# Mutating a nanobody against a Prosthecobacter GreA/GreB family factor

The target was a transcription elongation factor of the GreA/GreB family from Prosthecobacter.

Target sequence: MSKIHYYDRIRLRPLHTTESSEEDDLCIQIVYPQEADAVAGRISSEAPVGQAALHRKEGETITFNAQGQRMRMRIISIEKHGVTA

Starting nanobody (numbered sequentially, not by an antibody scheme): EVQLVESGGGLVQPGGSLRLSCAASGGISRSDIVGWFRQAPGKEREFVAAIITGILYIAYADSVKGRFTISADNSKNTAYLQMNSLKPEDTAVYYCAKRDKYGRMDWGQGTLVTVSS

Folding the sequences together gives this model.
Amino acid sequence: MSKIHYYDRIRLRPLHTTESSEEDDLCIQIVYPQEADAVAGRISSEAPVGQAALHRKEGETITFNAQGQRMRMRIISIEKHGVTA
Amino acid sequence: EVQLVESGGGLVQPGGSLRLSCAASGGISRSDIVGWFRQAPGKEREFVAAIITGILYIAYADSVKGRFTISADNSKNTAYLQMNSLKPEDTAVYYCAKRDKYGRMDWGQGTLVTVSS
């Protein structure tokens, strides 16, 4: 499986609740910081989730700290945007 | 169908504070993005703040960073914008917006904030 690169769209599933389902999945695009647009779901590679996800593969679990809370999420799918790593 | 209703706007003196609320009738899920925008008379609508509660990602426009705080309470289906140290330049109609995981945007009707001496 190819790894997450800039401009890929990824689907993330939270793991710290047994009630998690695909309804809780988050779809975001990892971009360079100057291209961030939160309402469009374009998340900076420097944000905690971006740093944790970049270069990871489908099926991997990522952990990051945001707003004082520890987050765990599984990478459910990657939609490649072009350039391979 | 989602309806967003803003409240908490009003008249306040420079340096004052206001707290805006955005009630979402269809709820706010962790996959949703909630944002605040504002539009002053004769100007284009501009981004103010956004939150994605599922990853606790928060973004602010540079002009409000350090003065405004966005939050959300998914159990109450409500998002908030705490506005401190208000300036005349913050005068605008403030709109709540929600983007779901399919990219559909819903907008509220707006609440007026006037900051004046």

All structures and binding outcomes here were computational estimates, and none was measured.

## Round 1: R30S

Under R30S, predicted binding to the target was essentially unaffected. Arg30, in the binder's CDR1, had formed a salt bridge with target Asp24. Serine gave that up and only grazed target Leu26, while binder Ile52 lost its packing against the same leucine. The salt bridge apparently contributed little, as is common when charged groups can be satisfied by water instead. The starting design remained the template, meaning the best design so far and the base for further mutations.

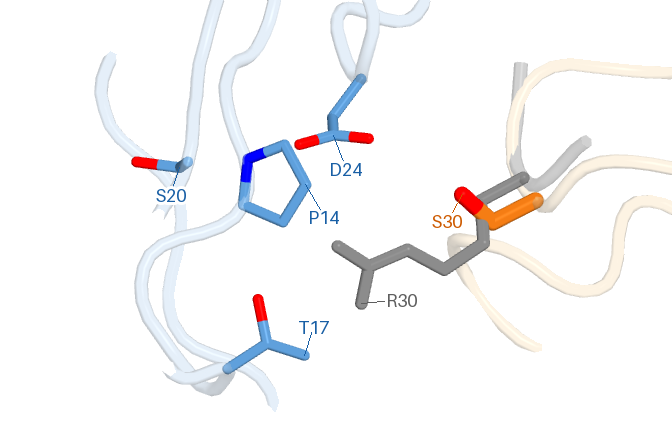
R30S near target Pro14, Thr17, Ser20 and Asp24, with the old side chain in gray, the new one in orange and target residues in blue. Here and below, any dashes link polar atoms that lie close in one sampled model; the text counts only contacts that most of the models share.

## Round 2: I52W

I52W weakened predicted binding. Ile52 in CDR2 had rested against target Leu26, and tryptophan kept that contact while reaching Ile28 and Ile43. Elsewhere, binder Arg99 gained contact with target Val39, but binder Phe47 lost it, and binder Ile55 came away from target Val49 and Phe64. The large ring may have won its contacts by displacing neighbours from better ones. The mutation was dropped.

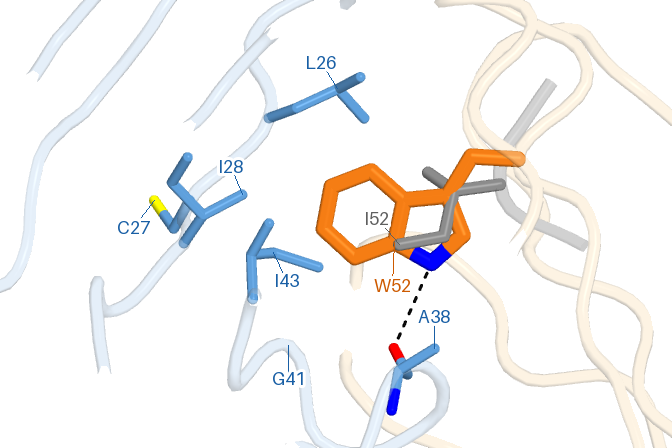
I52W with target Leu26, Ile28, Ala38 and Ile43.

## Round 3: I55Q

With I55Q in place, the binder was predicted to underperform the template by a wide margin. Ile55 in CDR2 had sat in a hydrophobic cluster formed by target Leu26, Val49, Phe64 and Met73. The glutamine variant could not be placed reliably on the target, so its contacts were unknown. A polar amide would probably have had to shed water there without finding hydrogen-bond partners. The template kept Ile55.

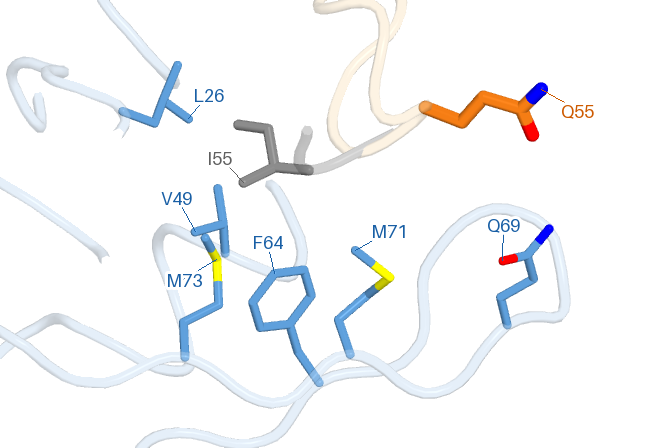
I55Q laid onto the template's pose, among target Leu26, Val49, Phe64 and Met73.

## Round 4: I52E

Introduced into this binder, I52E was a major setback for predicted binding. Isoleucine had offered target Leu26 a matching nonpolar surface, whereas the glutamate variant gave no trustworthy model of the complex. The likely problem was the cost of burying a negative charge against a hydrophobic patch. Having fared better than both a bulkier and a charged replacement, Ile52 stayed.

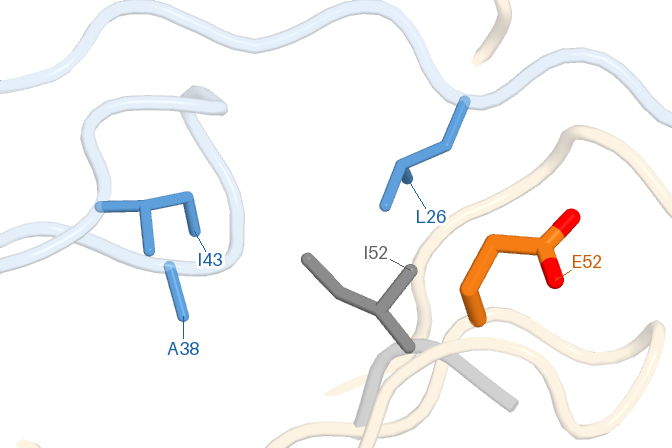
I52E beside target Leu26, Ala38 and Ile43.

## Round 5: R30S and M105I

Against the target, the R30S and M105I variant was predicted to perform worse than the template. Ser30 again gave up the salt bridge to target Asp24. In CDR3, Met105 had packed against target Val39, which isoleucine hardly reached. Because R30S alone had been neutral, the decline pointed to M105I, at least in this pairing. A shorter, branched side chain may have lacked methionine's flexible reach. Neither mutation was kept.

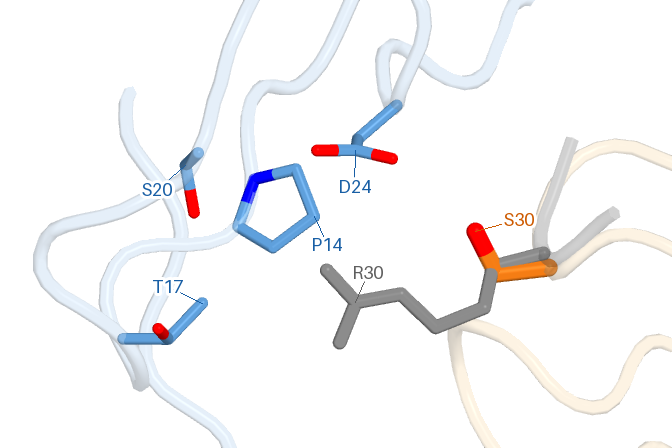
R30S in the double mutant, with target Pro14, Thr17, Ser20 and Asp24.

## Round 6: A59F

When introduced into this binder, A59F impaired modelled binding to the target. Ala59 in CDR2 had only brushed target Ala38, and phenylalanine packed against both Ala36 and Ala38. Meanwhile, Lys101 in CDR3 lost its salt bridge with target Glu23. The added bulk may have shifted how the binder sat, although the contacts did not establish the cause. Ala59 was retained.

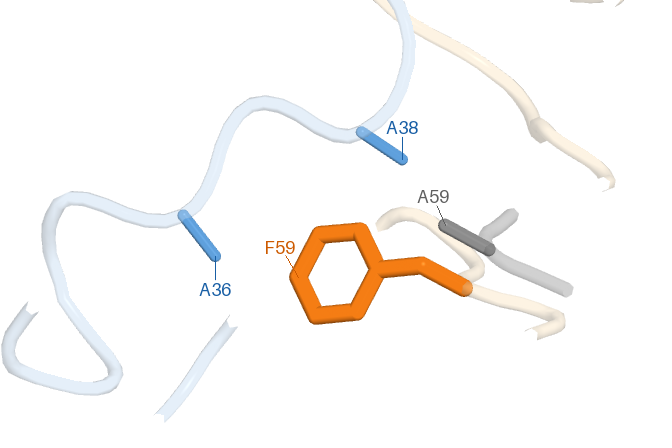
A59F next to target Ala36 and Ala38.

## Round 7: R99W

Under R99W, computed binding stayed about the same. Arg99 in CDR3 had lain against target Ala40 and hydrogen-bonded to its backbone. Tryptophan settled against target Val39 instead, while binder Met105 lost its packing with Val39 and binder Ile52 lost its packing with target Leu26. The new hydrophobic contact may have roughly repaid those losses. With no net gain, the template was unchanged.

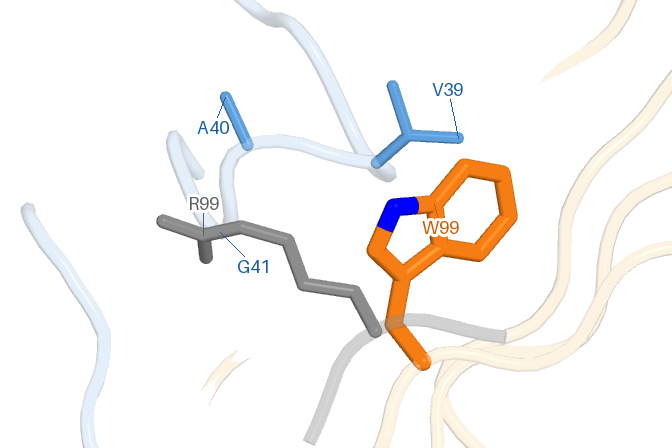
R99W alongside target Val39, Ala40 and Gly41.

## Round 8: I55S

I55S sharply weakened predicted binding. As with glutamine, no dependable binding pose emerged once the isoleucine facing target Leu26, Val49, Phe64 and Met73 was replaced. Both a small and a longer polar residue had now done badly, suggesting that this site depended on nonpolar bulk. Ile55 stayed in the template.

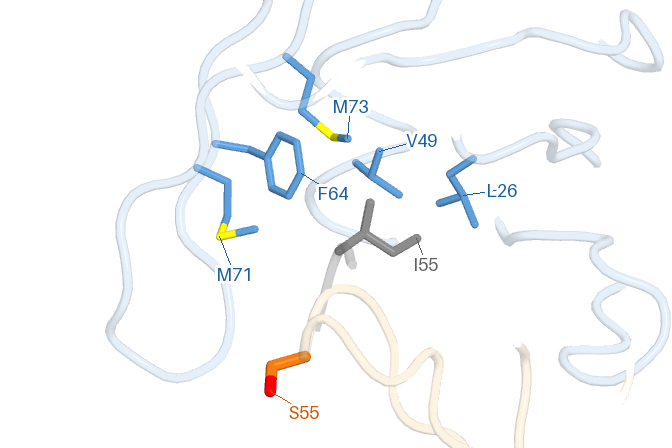
I55S laid onto the template's pose, with target Leu26, Val49, Phe64, Met71 and Met73.

## Round 9: R30I and Y57H

With R30I and Y57H in place, the binder was predicted to outperform the template. Ile30 exchanged the salt bridge with target Asp24 for packing against Pro14 and Asp24. In CDR2, Tyr57 had spanned target Ala38, Ile43 and Ala47, and the smaller histidine kept only Ile43. Binder Ile52 and Ile55 both lost their packing with target Leu26.

Isoleucine plausibly suited the nonpolar proline ring, and histidine may have fitted its site more easily than tyrosine. Since the mutations arrived together, neither could be credited alone. The double mutant became the template.

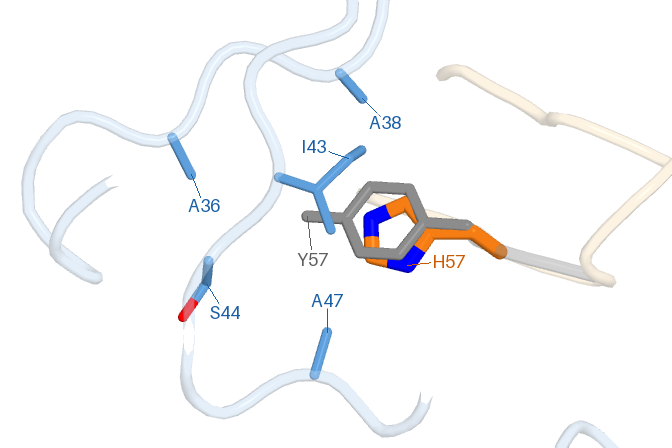
Y57H with target Ala38, Ile43, Ser44 and Ala47.

## Round 10: I30R and I58L

Introduced together, I30R and I58L were a neutral change for predicted binding. The restored Arg30 traded packing against target Pro14 and Asp24 for salt bridges with Glu19 and Asp24. In CDR2, Leu58 leaned on target Gln67, which Ile58 had scarcely touched, and binder Ile52 and Ile55 regained target Leu26.

Holding level without Ile30 hinted that His57 had mattered in round 9, although Leu58 could have masked a loss. The template kept Ile30 and Ile58.

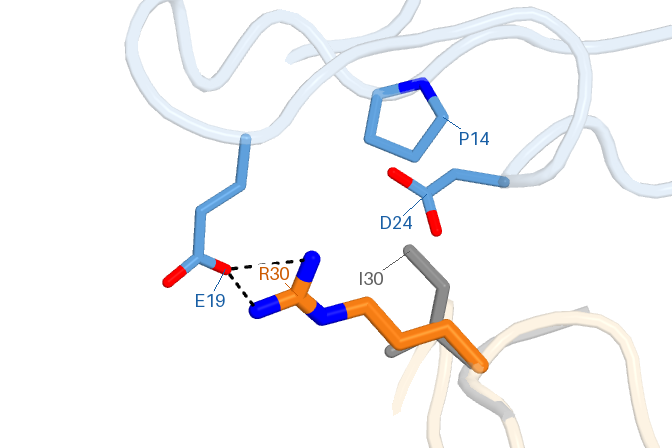
I30R near target Pro14, Glu19 and Asp24.

## Round 11: I30N and L56R

Against the target, the I30N and L56R variant performed worse than the template in the predictions. Asn30 lost the packing with target Pro14 and Asp24 and merely skimmed Leu26. In CDR2, Arg56 preserved leucine's contacts with target Ala66, Gln67, Gln69 and Met71 and added a hydrogen bond to Gln69. Binder Ile52 and Ile55 again recovered target Leu26.

The cost could have come from the lost packing at position 30, from placing a charge on a partly nonpolar surface at position 56, or from both. The pair was discarded.

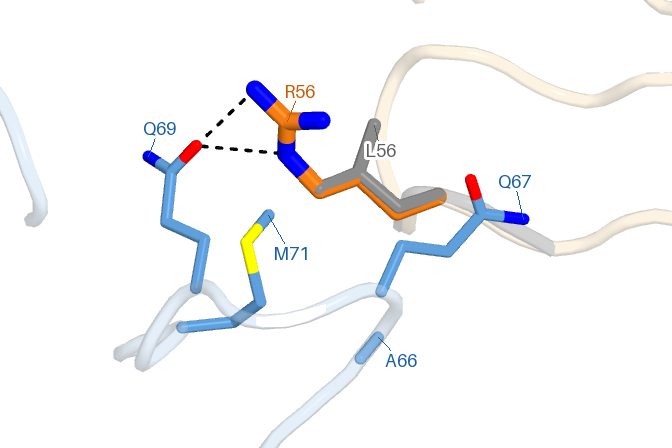
L56R against target Ala66, Gln67, Gln69 and Met71.

## Round 12: L56Y and I58Q

When introduced into this binder, L56Y and I58Q severely impaired predicted binding. Like leucine, Tyr56 lay against target Ala66, Gln67, Gln69 and Met71. Gln58 turned a marginal contact with target Gln67 into a hydrogen bond, and binder Ile52 and Ile55 regained target Leu26.

These contacts did not explain so large a drop. Both variants that replaced Leu56 had lost ground, which suggested a preference for leucine, but each carried a second mutation. The template was unchanged.

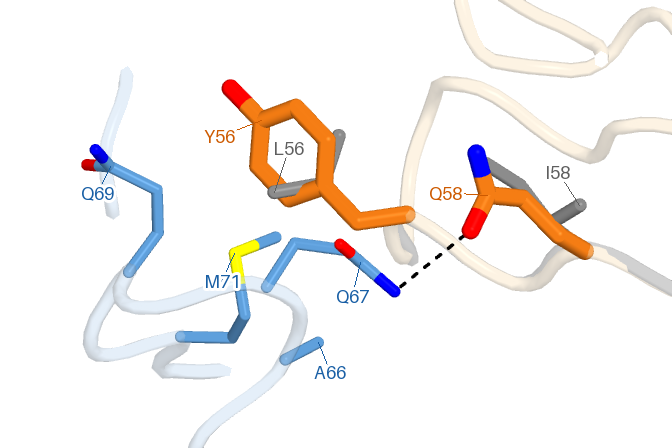
L56Y and I58Q with target Ala66, Gln67, Gln69 and Met71.

## Round 13: G54A

Under G54A, predicted binding to the target was better. Gly54 in CDR2 had made only glancing contact with target Leu26, Met71 and Met73, and alanine was similarly light against His16, Met71 and Met73. Its binder neighbours Ile52 and Ile55 packed against target Leu26 once more.

That packing had also returned in rounds 10 to 12 without a gain, so it was unlikely to be the whole explanation. Alanine restricts the backbone more than glycine and may have steadied the loop that presents these hydrophobic side chains. G54A was carried into the template.

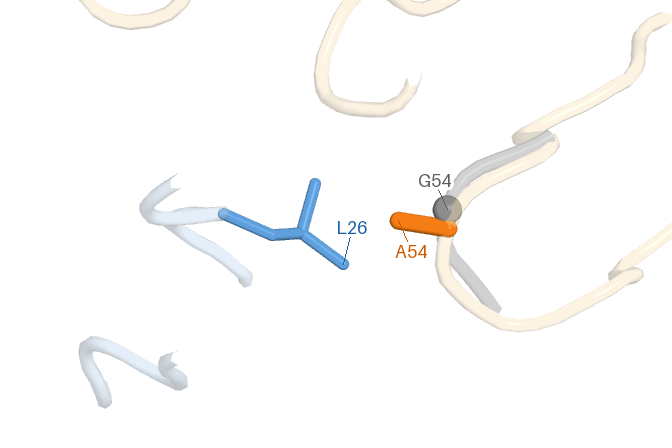
G54A beside target Leu26.

## Round 14: G35K

G35K greatly weakened modelled binding. Gly35 in CDR1 had been in faint contact with target Val39. Lysine instead hydrogen-bonded to the backbone of target Glu23 and formed a salt bridge with Asp24. At the same time, binder Leu56, Arg99 and Met105 lost their packing with target Gln69, Ala40 and Val39, respectively.

Such widespread losses suggested that the binder had shifted to accommodate the long side chain, at a cost the new polar contacts could not cover. Gly35 was retained.

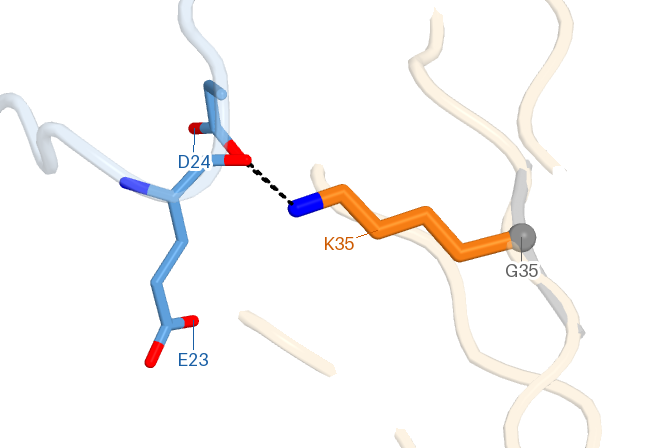
G35K with target Glu23 and Asp24, the template binder laid onto the variant's pose.

## Round 15: H57F

With H57F in place, the binder was predicted to underperform the template. His57 had packed only against target Ile43, whereas phenylalanine also covered Ala38 and Ala47, as the original tyrosine had. This single mutation showed that the predictions preferred histidine despite its narrower footprint, in keeping with round 9. The contacts gave no clear reason, though histidine's smaller size or its polarity may have suited the site. His57 stayed.

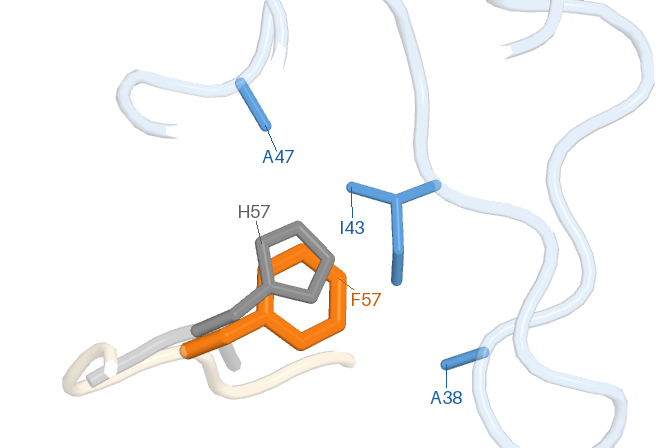
H57F among target Ala38, Ile43 and Ala47.

## Round 16: S31G

Introduced into this binder, S31G was an improvement for predicted binding. Ser31 in CDR1 had hydrogen-bonded to the backbone of target Asp24 and Asp25 and packed against Asp24 and Leu26. Glycine only grazed those residues, so the contacts did not account for the gain. Removing the side chain may have relieved crowding or allowed a more comfortable loop conformation. S31G was kept.

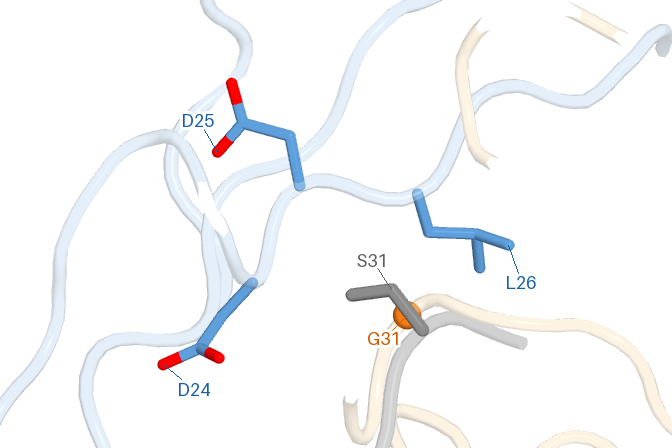
S31G next to target Asp24, Asp25 and Leu26.

## The final design

The best design overall came from round 16 and carried R30I, S31G, G54A and Y57H. It was predicted to bind far better than the starting nanobody, and its interface was modelled with confidence.

Final sequence: EVQLVESGGGLVQPGGSLRLSCAASGGISIGDIVGWFRQAPGKEREFVAAIITAILHIAYADSVKGRFTISADNSKNTAYLQMNSLKPEDTAVYYCAKRDKYGRMDWGQGTLVTVSS

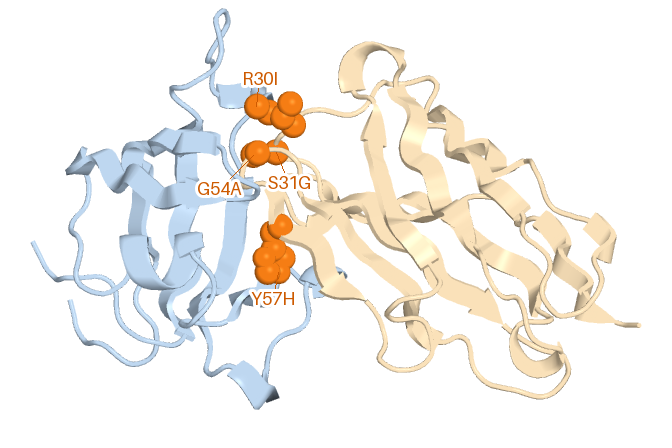
The final complex, with the target in pale blue, the binder in pale orange and the side chains that differ from the start as orange spheres.

## What the predictions favored against this target

The predictions favored a hydrophobic CDR2 at the heart of the interface. Binder Ile55 sat among target Leu26, Val49, Phe64 and Met73, with binder Ile52 also against Leu26. Medium-sized aliphatic side chains did best at both positions. Binder Leu56 covered target Ala66, Gln67, Gln69 and Met71, though the case for leucine rested on paired mutations. Alanine was preferred to glycine at binder position 54, and histidine to phenylalanine at position 57, facing target Ile43.

A second patch centred on target Val39, surrounded by binder Ile33, Met105 and the framework residues Phe37 and Phe47. Of these, only Met105 was mutated, and methionine appeared preferable to isoleucine. Binder Arg99 rested on target Ala40, close to the like charge of target Arg9, and this position had tolerated tryptophan. Binder Lys101 held the backbone of target Glu22 and packed against Asp25. In CDR1, glycine was favored over serine at position 31, while position 30, ending as isoleucine against target Pro14 and Asp24, seemed more permissive.

The predictions argued against polar or charged replacements at binder positions 52 and 55, large aromatic rings at 52 and 59, and a long charged side chain at 35. Extra hydrogen bonds, salt bridges or packing did not by themselves signal a better design. The favored designs kept both hydrophobic patches and used compact side chains around them.